# Substitutions in a nanobody against a Methylocystaceae methyltransferase

The target was a class I SAM-dependent methyltransferase from Methylocystaceae, or possibly one domain of it: MLPHFVQRTYSRLKRNLWQLPLTGAPGPFRSEAKRDGDLAAEIAAYEKSAGLAHGAGSLPLRTLLRIEQLLPEGEVSSVETGCGKSTIFFSRISKKHRVFCLDDRDAGASSSVGYFMDCPATRMEAVDVVFGPTQATLPLFKGHEPYDIVMIDGPHGFPFPELEYYYFYPHLKQDGLLVLDDIHIATIGRLADFIAEDRMFELVECIGATAIFRRTAAPTFDPFGDGWWEQGFNRRRADFNKHVHLLDGKRRKPFSFEGRF

The starting binder was a nanobody, numbered here sequentially along its chain: QVQLVETGGGLVQPGGSLKLSCAASGSISDFLAMGWYRQAPGKQRELVATMTGTGRTRSEDSVKGRFTISRDNAKNTVYLQMNSLKPEDTAVYYCNAKPFNEAGKDYWGQGTQVTVSS

The predicted pose of the binder on its target:
């Protein structure tokens, strides 16, 4: 057993899986006739007039248009961490778009909040903003409703994408979308692997560094129960001694899960 | 905790004008956005016009060119100037304010009746 060889091979396979379109039937599509026909042009024109990209809400327009195609039919309830171009886009396609972000209005031209508030295309009446770091705001927030789409694009450092996932996954409707950005960052890529292997989710598509998952009919994972050993990520990695390398040599006898995996 | 009070409604003939006012009990520059909605009998409440905290405005297609939203920060008041009124503009008009950092809670006025009748 060669842990480094297996890990290198696994990492290559993981990247390839994320680059491949999913086989099987996609969920219900929204027709081209239901799209806001001017929205893409309005956003593209605004990007041009607003100057250099400021980085917040960095999902490409192409990715946002594809996400719209994958959404369930009907009225859309959406939520994101971070803000920017995605906020403009979802203000127009969602009945309600909730945003958890930092208040960066003091950053002048670099402000992500200013970017979407100043855009003529933004439907501010659809937007609901909660300012503050998500580790402070999400634990106290009581206004969650069933979402058709959750987009995780707040702080990139571990464990913030996981923390945001924790507070949102219970509120995602069956057939709704979970969108995880920046999966090229190794810790976020690990979260993507976890989600891809979880029964609650099916990987639909990767577009660049963005992974799009669909919520299955599987029961919602109870974080306070004993179900952790049935999670797909944990089952695939049942041999503790093979994947905890920094502890190798510190363990005086081999550890074994008595057949639980 | 913010109170919104609409005034300026009434009866007007087609082609006429009205100016609605919405007085806020707090500073209107501190809201994410303020707006005007209307609700005709038996219909759902619909957006008419909005203004962001930065002053940018937007009007719905059905009223574009006829209705103009504006504000007076010193008076903490938002206005809706309604020109070229049509019978289909008949509704109760509501002021709305969207705060930030209040768990996404909107504030609503009690409404003012606008009736356009020949």
């Amino acid at each position: 057993m060669l842990p480094h060889f297996v890990q290198r091979t696994y990492s290559r396979l993981k990247r390839n899986l994320w680059q491949l379109p999913l086989t099987g039937a996609p969920g219900p599509f929204r027709s081209e006739a239901k799209r806001d026909g001017d929205l893409a042009a309005e956003i593209a024109a605004y990007e041009k007039s607003a100057g250099l990209a400021h980085g917040a809400g960095s999902l490409p327009l192409r990715t946002l248009l594809r996400i719209e195609q994958l959404l369930p039919e009907g009225e859309v309830s959406s939520v994101e961490t971070g803000c920017g171009k995605s906020t403009i886009f979802f203000s127009r396609i969602s009945k309600k778009h909730r945003v958890f972000c930092l208040d960066d209005r003091d950053a002048g031209a670099s402000s992500s909040v200013g970017y979407f508030m100043d855009c003529p295309a933004t439907r501010m009446e659809a937007v609901d903003v909660v300012f503050g770091p998500t580790q402070a705001t999400l634990p106290l927030f009581k206004g969650h409703e069933p979402y058709d789409i959750v987009m995780i694009d707040g702080p990139h450092g571990f464990p913030f994408p996981e923390l945001e996932y924790y507070y949102f996954y219970p509120h995602l409707k069956q057939d709704g979308l979970l969108v995880l950005d920046d999966i090229h960052i190794a810790t976020i890529g690990r979260l993507a692997d976890f989600i891809a292997e979880d029964r609650m989710f099916e990987l639909v598509e990767c577009i660049g560094a963005t992974a799009i998952f669909r919520r299955t009919a599987a029961p919602t994972f109870d974080p306070f129960g004993d179900g952790w050993w049935e999670q797909g990520f944990n089952r695939r990695r049942a041999d503790f001694n093979k994947h905890v390398h920094l502890l190798d040599g510190k363990r005086r006898k081999p550890f074994s899960f008595e057949g639980r995996f | 905790q913010v109170q919104l009070v609409e005034t300026g409604g009434g009866l007007v003939q087609p082609g006429g004008s009205l100016k609605l006012s919405c007085a806020a009990s707090g500073s209107i520059s501190d809201f994410l956005a303020m707006g005007w909605y209307r609700q005709a009998p038996g219909k759902q409440r619909e957006l008419v016009a909005t203004m962001t905290g930065t002053g940018r405005t937007r009007s719905e297609d059905s009223v574009k060119g006829r209705f103009t939203i504006s504000r007076d920060n010193a008076k903490n008041t938002v206005y809706l100037q309604m020109n070229s009124l049509k019978p289909e503009d008949t509704a109760v008009y509501y002021c709305n304010a969207k705060p930030f950092n209040e768990a996404g809670k909107d504030y609503w006025g009690q409404g003012t009746q606008v009736t356009v009748s020949s």

The site combined a helical patch, including target M117, M124 and E125, with a strand running from target V127 to F131. Binder L32 in CDR1 lay against both methionines, R58 in CDR2 formed a salt bridge with target E125, and F100 and N101 in CDR3 met target F131. All structures, and all judgments of whether a substitution helped or hurt binding, were computed rather than measured.

## Round 1: G104S

Following G104S, the nanobody was predicted to bind more weakly. This CDR3 glycine only grazed target D128, and the serine variant could not be placed reliably. The loop may need glycine's backbone freedom.

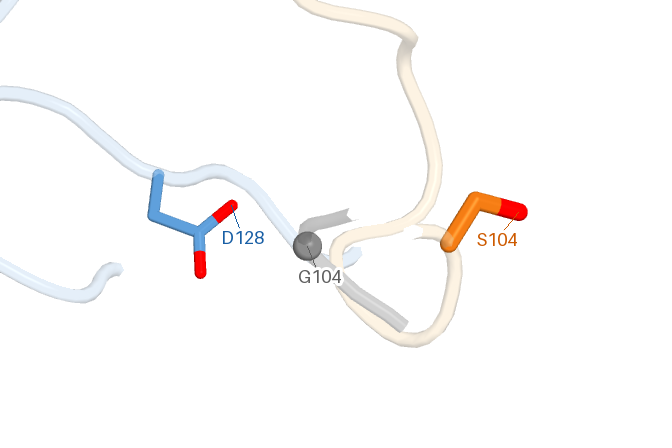
G104S near target D128, with the variant laid onto the earlier pose (old side chain gray, new orange, target residues blue). Throughout, dashed lines are the polar contacts of just the one model drawn; the text goes by what most predictions agree on, which may be fewer bonds.

## Round 2: N101Y

The N101Y variant performed far worse than the parent sequence in the predictions. The asparagine had rested against target F131 and hydrogen-bonded to its backbone. Tyrosine gave no dependable pose, perhaps because its ring cannot fit so close to the strand.

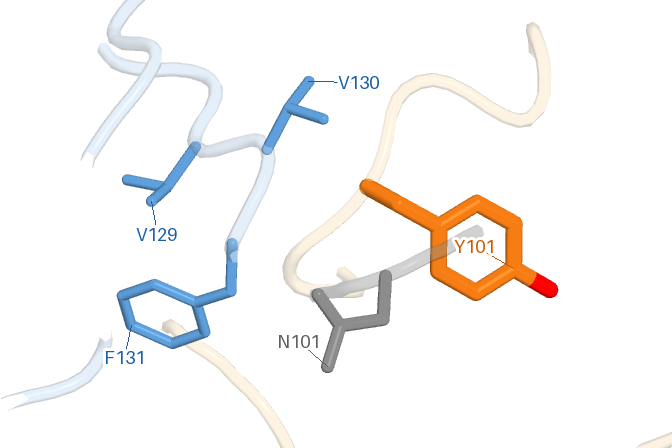
N101Y with target V129, V130 and F131.

## Round 3: L32F

Applied to the parent sequence, L32F strongly disfavored modelled binding. Leucine had nestled among target M117, M124 and V129. The variant's placement was uncertain, but a rigid ring plausibly overfills that hydrophobic space.

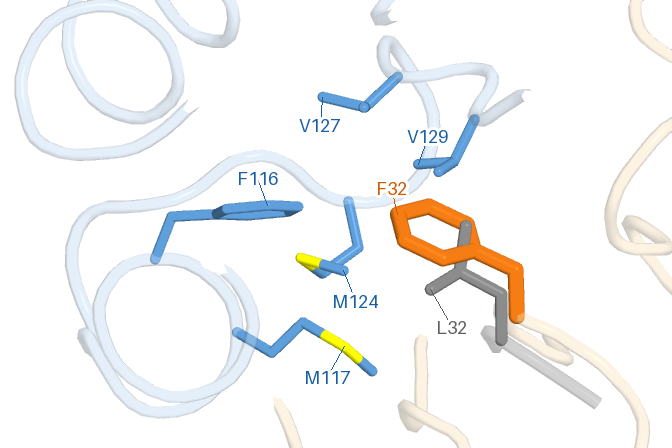
L32F with target M117, M124, V129 and their neighbors.

## Round 4: A33G/T50E

Following A33G/T50E, expected binding was weaker. Binder A33 in CDR1 had brushed target M124, and T50 in CDR2 had brushed target E125. Two neighboring glutamates could repel, but with paired substitutions and no trustworthy pose, the cause remained open.

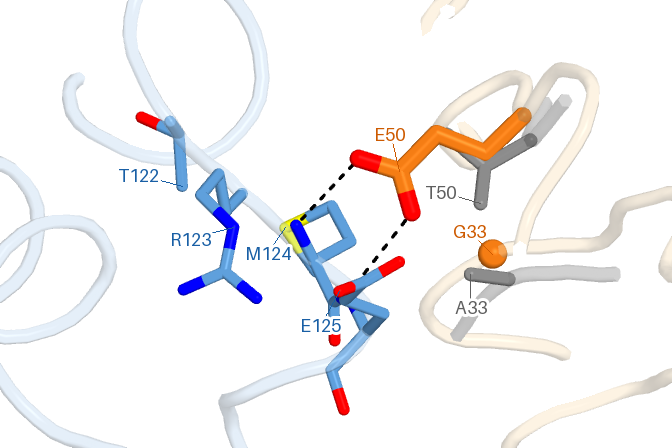
A33G/T50E with target T122, R123, M124 and E125.

## Round 5: N101Q

The N101Q variant was predicted to perform worse than the parent sequence. It found no convincing pose despite keeping the amide, suggesting that the hydrogen bond to target F131 depends on asparagine's shorter reach.

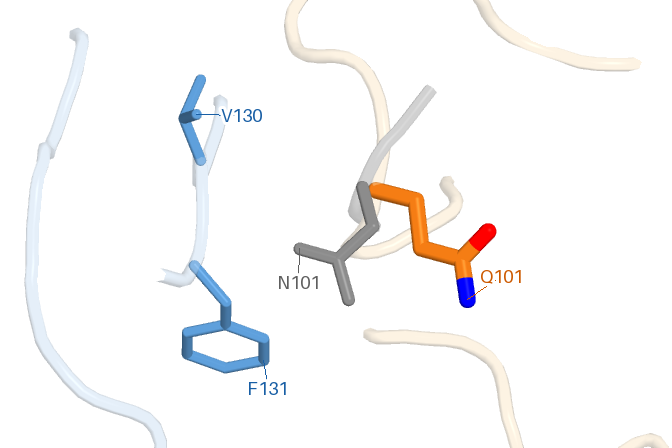
N101Q with target V130 and F131.

## Round 6: A103P

A103P favored computed binding and was carried forward. In CDR3, alanine had scarcely reached target F141, whereas proline packed against target R98, D128, V130 and F141. Its ring probably filled this spot while stiffening the loop.

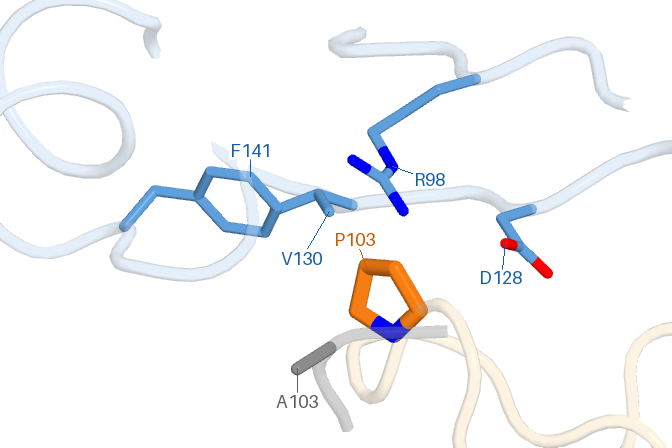
A103P with target R98, D128, V130 and F141, the old binder laid onto the new pose.

## Round 7: K98L

Following K98L, predicted binding was weaker than for the parent sequence, now carrying P103. This CDR3 lysine had leaned on target E125 and formed a salt bridge with target D128. Leucine touched target M124 and E125, but that packing apparently could not replace the charge pair.

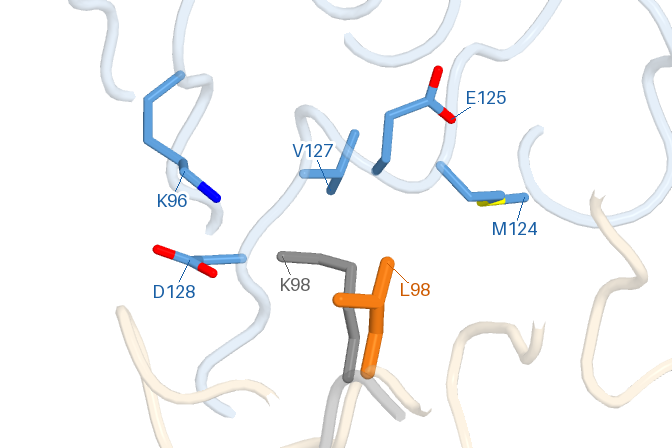
K98L with target M124, E125, D128 and their neighbors.

## Round 8: M34I/P103A

The M34I/P103A variant fared far worse than the parent sequence in the calculations. Binder M34 in CDR1 had made no consistent target contact, so losing the proline's packing was the likelier cause. However, the variant had no reliable pose, and the two effects were not separated.

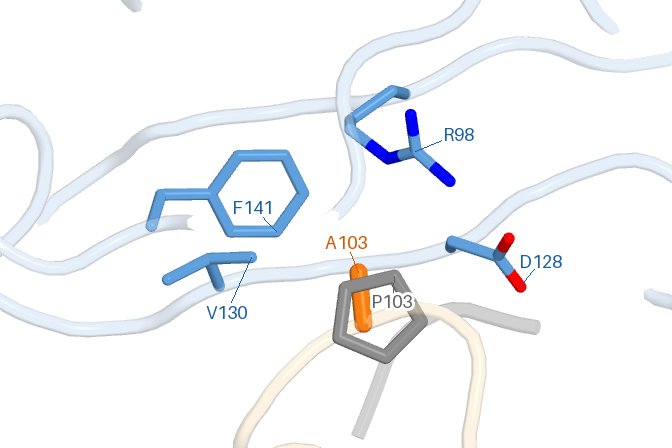
P103A with target R98, D128, V130 and F141.

## Round 9: A33I/G53L

Applied together, A33I/G53L disfavored predicted binding. Isoleucine packed against target M124, and the CDR2 leucine against target R105. Meanwhile, binder L32 lost target V127 and binder F100 lost target R105. The added bulk may have displaced better contacts, even though binder E60 escaped the like charge of target E125.

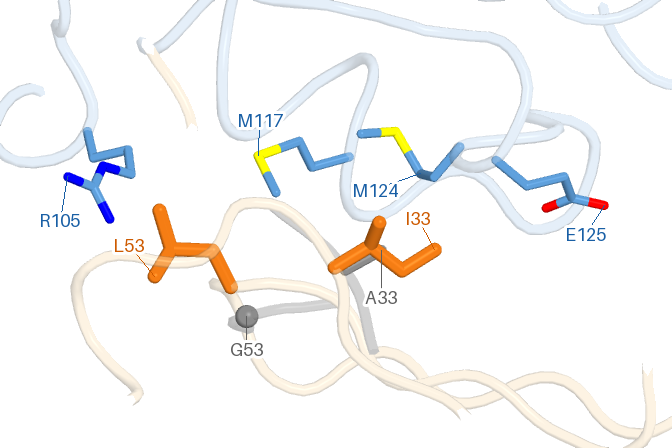
A33I/G53L with target R105, M117, M124 and E125.

## Round 10: F100P

Following F100P, the nanobody was predicted to bind much more strongly, and P100 joined P103 in the parent sequence. Phenylalanine had contacted target R105, M117, V129 and F131, of which proline kept only F131.

CDR1 rearranged its contacts as well. Binder D30 gained a salt bridge and a backbone hydrogen bond to target R105, while binder L32 traded target M117, M124 and V127 for F131. Proline may have set the shape of CDR3 while leaving CDR1 room to settle.

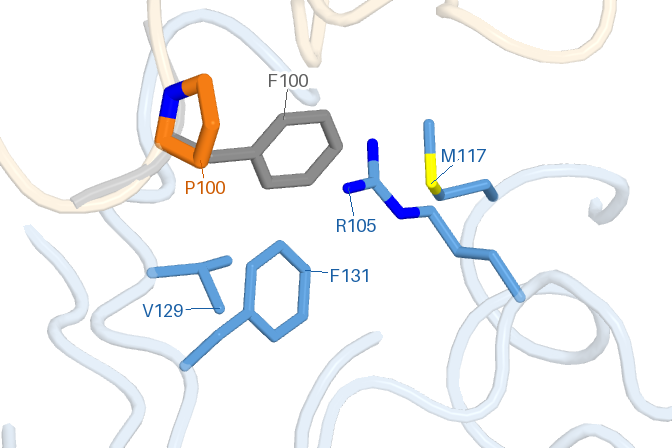
F100P with target R105, M117, V129 and F131.

## Round 11: P100L

The P100L variant was computed to perform far worse than the parent sequence. Proline had sat against target F131, and leucine yielded no credible pose. With both phenylalanine and leucine inferior, proline's compactness or backbone constraint seemed to matter more than hydrophobic bulk.

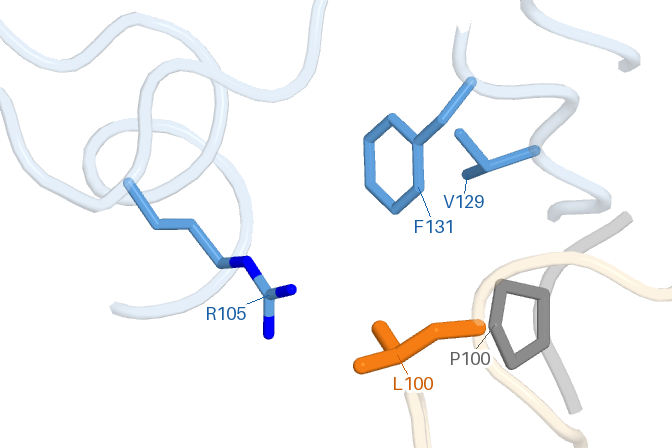
P100L with target R105, V129 and F131.

## Round 12: P103L/G104P

Applied to the parent sequence, P103L/G104P disfavored modelled binding. Of the old proline's partners, leucine kept only target F141. Binder G104 had made a backbone hydrogen bond to target D128, which disappeared with proline, a residue lacking the backbone NH. Either loss could have outweighed the return of binder L32 to target M117 and M124.

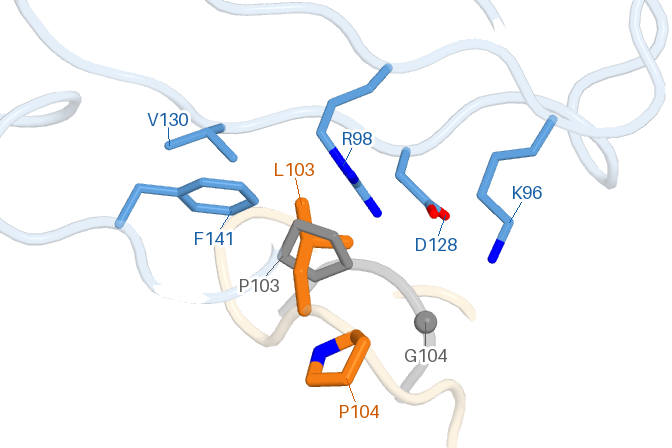
P103L/G104P with target K96, R98, D128, V130 and F141.

## Round 13: N101W

Following N101W, predicted binding was much weaker. Asparagine had paired backbone to backbone with target V129 and hydrogen-bonded to the backbone of target F131, whereas tryptophan held no stable contact. The salt bridges from binder D30 to target R105 and from binder K98 to target D128 also went, suggesting that N101 positions the wider interface.

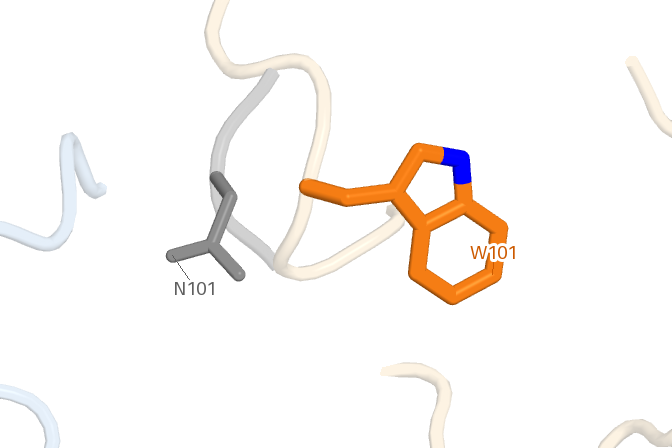
N101W, with the old binder laid onto the new pose and no target residue close enough to draw.

## Round 14: P103A

The P103A variant performed far worse than the parent sequence in the predictions. Alanine retained target F141 but gave up target R98, D128 and V130. This isolated the proline's value and supported the reading of round 8.

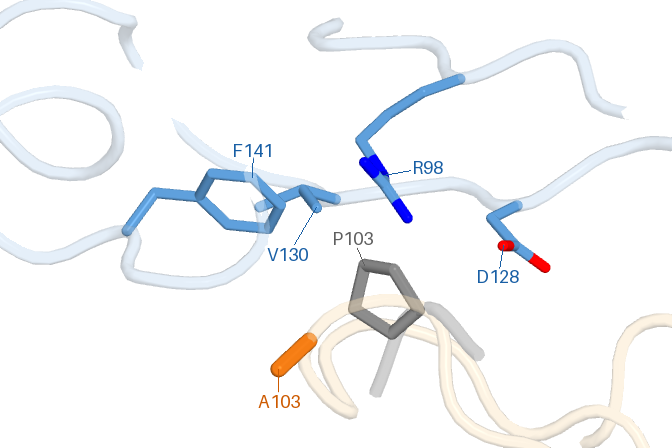
P103A beside target R98, D128, V130 and F141.

## Round 15: G104K

G104K disfavored computed binding. Lysine formed no salt bridge with target D128, the glycine's backbone hydrogen bond to that residue vanished, and binder P103 slipped off target R98. As with serine and proline, a side chain here may have distorted the loop.

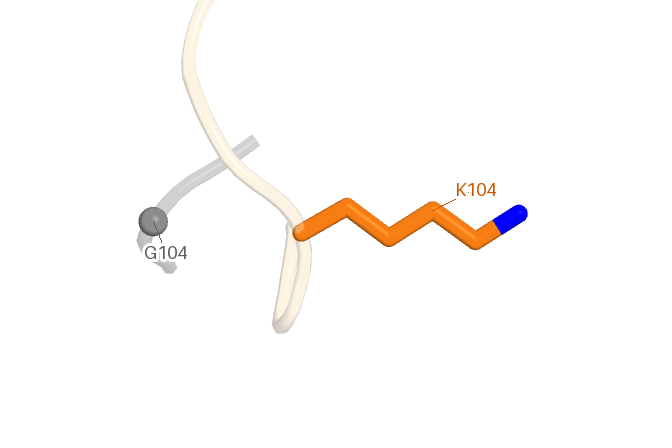
G104K, with the old binder laid onto the new pose and no target residue near enough to show.

## Round 16: A33L/D106Q

Following A33L/D106Q, the nanobody was expected to bind more strongly, and both substitutions were kept. Leucine packed against target M124 and E125, where alanine had only skimmed the methionine. In CDR3, glutamine made no lasting contact but removed a negative charge near target D128.

Binder K98 exchanged some packing for hydrogen bonds to the backbone of target M124 and V127, and binder L32 reached target D128, although binder D30 lost its salt bridge. Better packing, less repulsion or both could explain the gain.

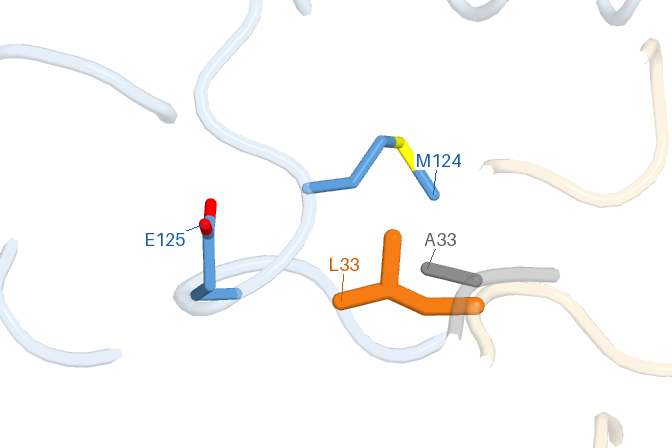
A33L with target M124 and E125.

## Round 17: N101W

On the updated parent sequence, N101W was again predicted to perform far worse. The hydrogen bonds to target V129 and F131 were lost, and binder L32, T54 and P103 parted from target D128, M117 and R98, respectively. The indole appeared too large to sit against the strand.

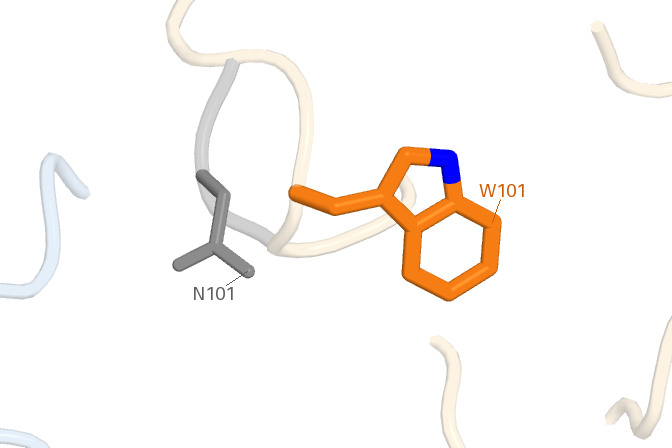
N101W, with the old binder laid onto the new pose and no target residue within drawing range.

## The resulting design: A33L/F100P/A103P/D106Q

The best design came from round 16. It had a confidently modelled interface and far better predicted binding than the start.

Its sequence was: QVQLVETGGGLVQPGGSLKLSCAASGSISDFLLMGWYRQAPGKQRELVATMTGTGRTRSEDSVKGRFTISRDNAKNTVYLQMNSLKPEDTAVYYCNAKPPNEPGKQYWGQGTQVTVSS

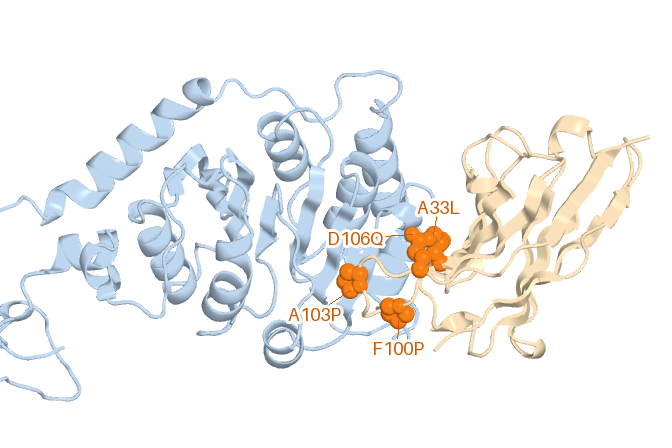
The final complex, with the target pale blue, the binder pale orange and the side chains that differ from the start as orange spheres.

## What this target wants from a binder

The predictions favored a compact CDR3 fitted closely to the target strand from V127 to F131. That meant proline at binder 100 against target F131, asparagine at 101 bonding to the strand's backbone, proline at 103 among target R98, D128, V130 and F141, and glycine at 104 offering its backbone to target D128.

Around this core, they favored leucine at binder 32 and positive charges facing the target's acids, with binder K98 at target D128 and binder R58, never varied, at target E125. Leucine at binder 33 and neutral glutamine at 106 were favored as a pair.

They disfavored longer side chains at binder 101, an aromatic ring at 32, loss of the charge at 98, and every tested replacement of P100, P103 or G104. Added hydrophobic bulk was no dependable route to better predicted binding, and loop shape and backbone hydrogen bonds appeared to count for more.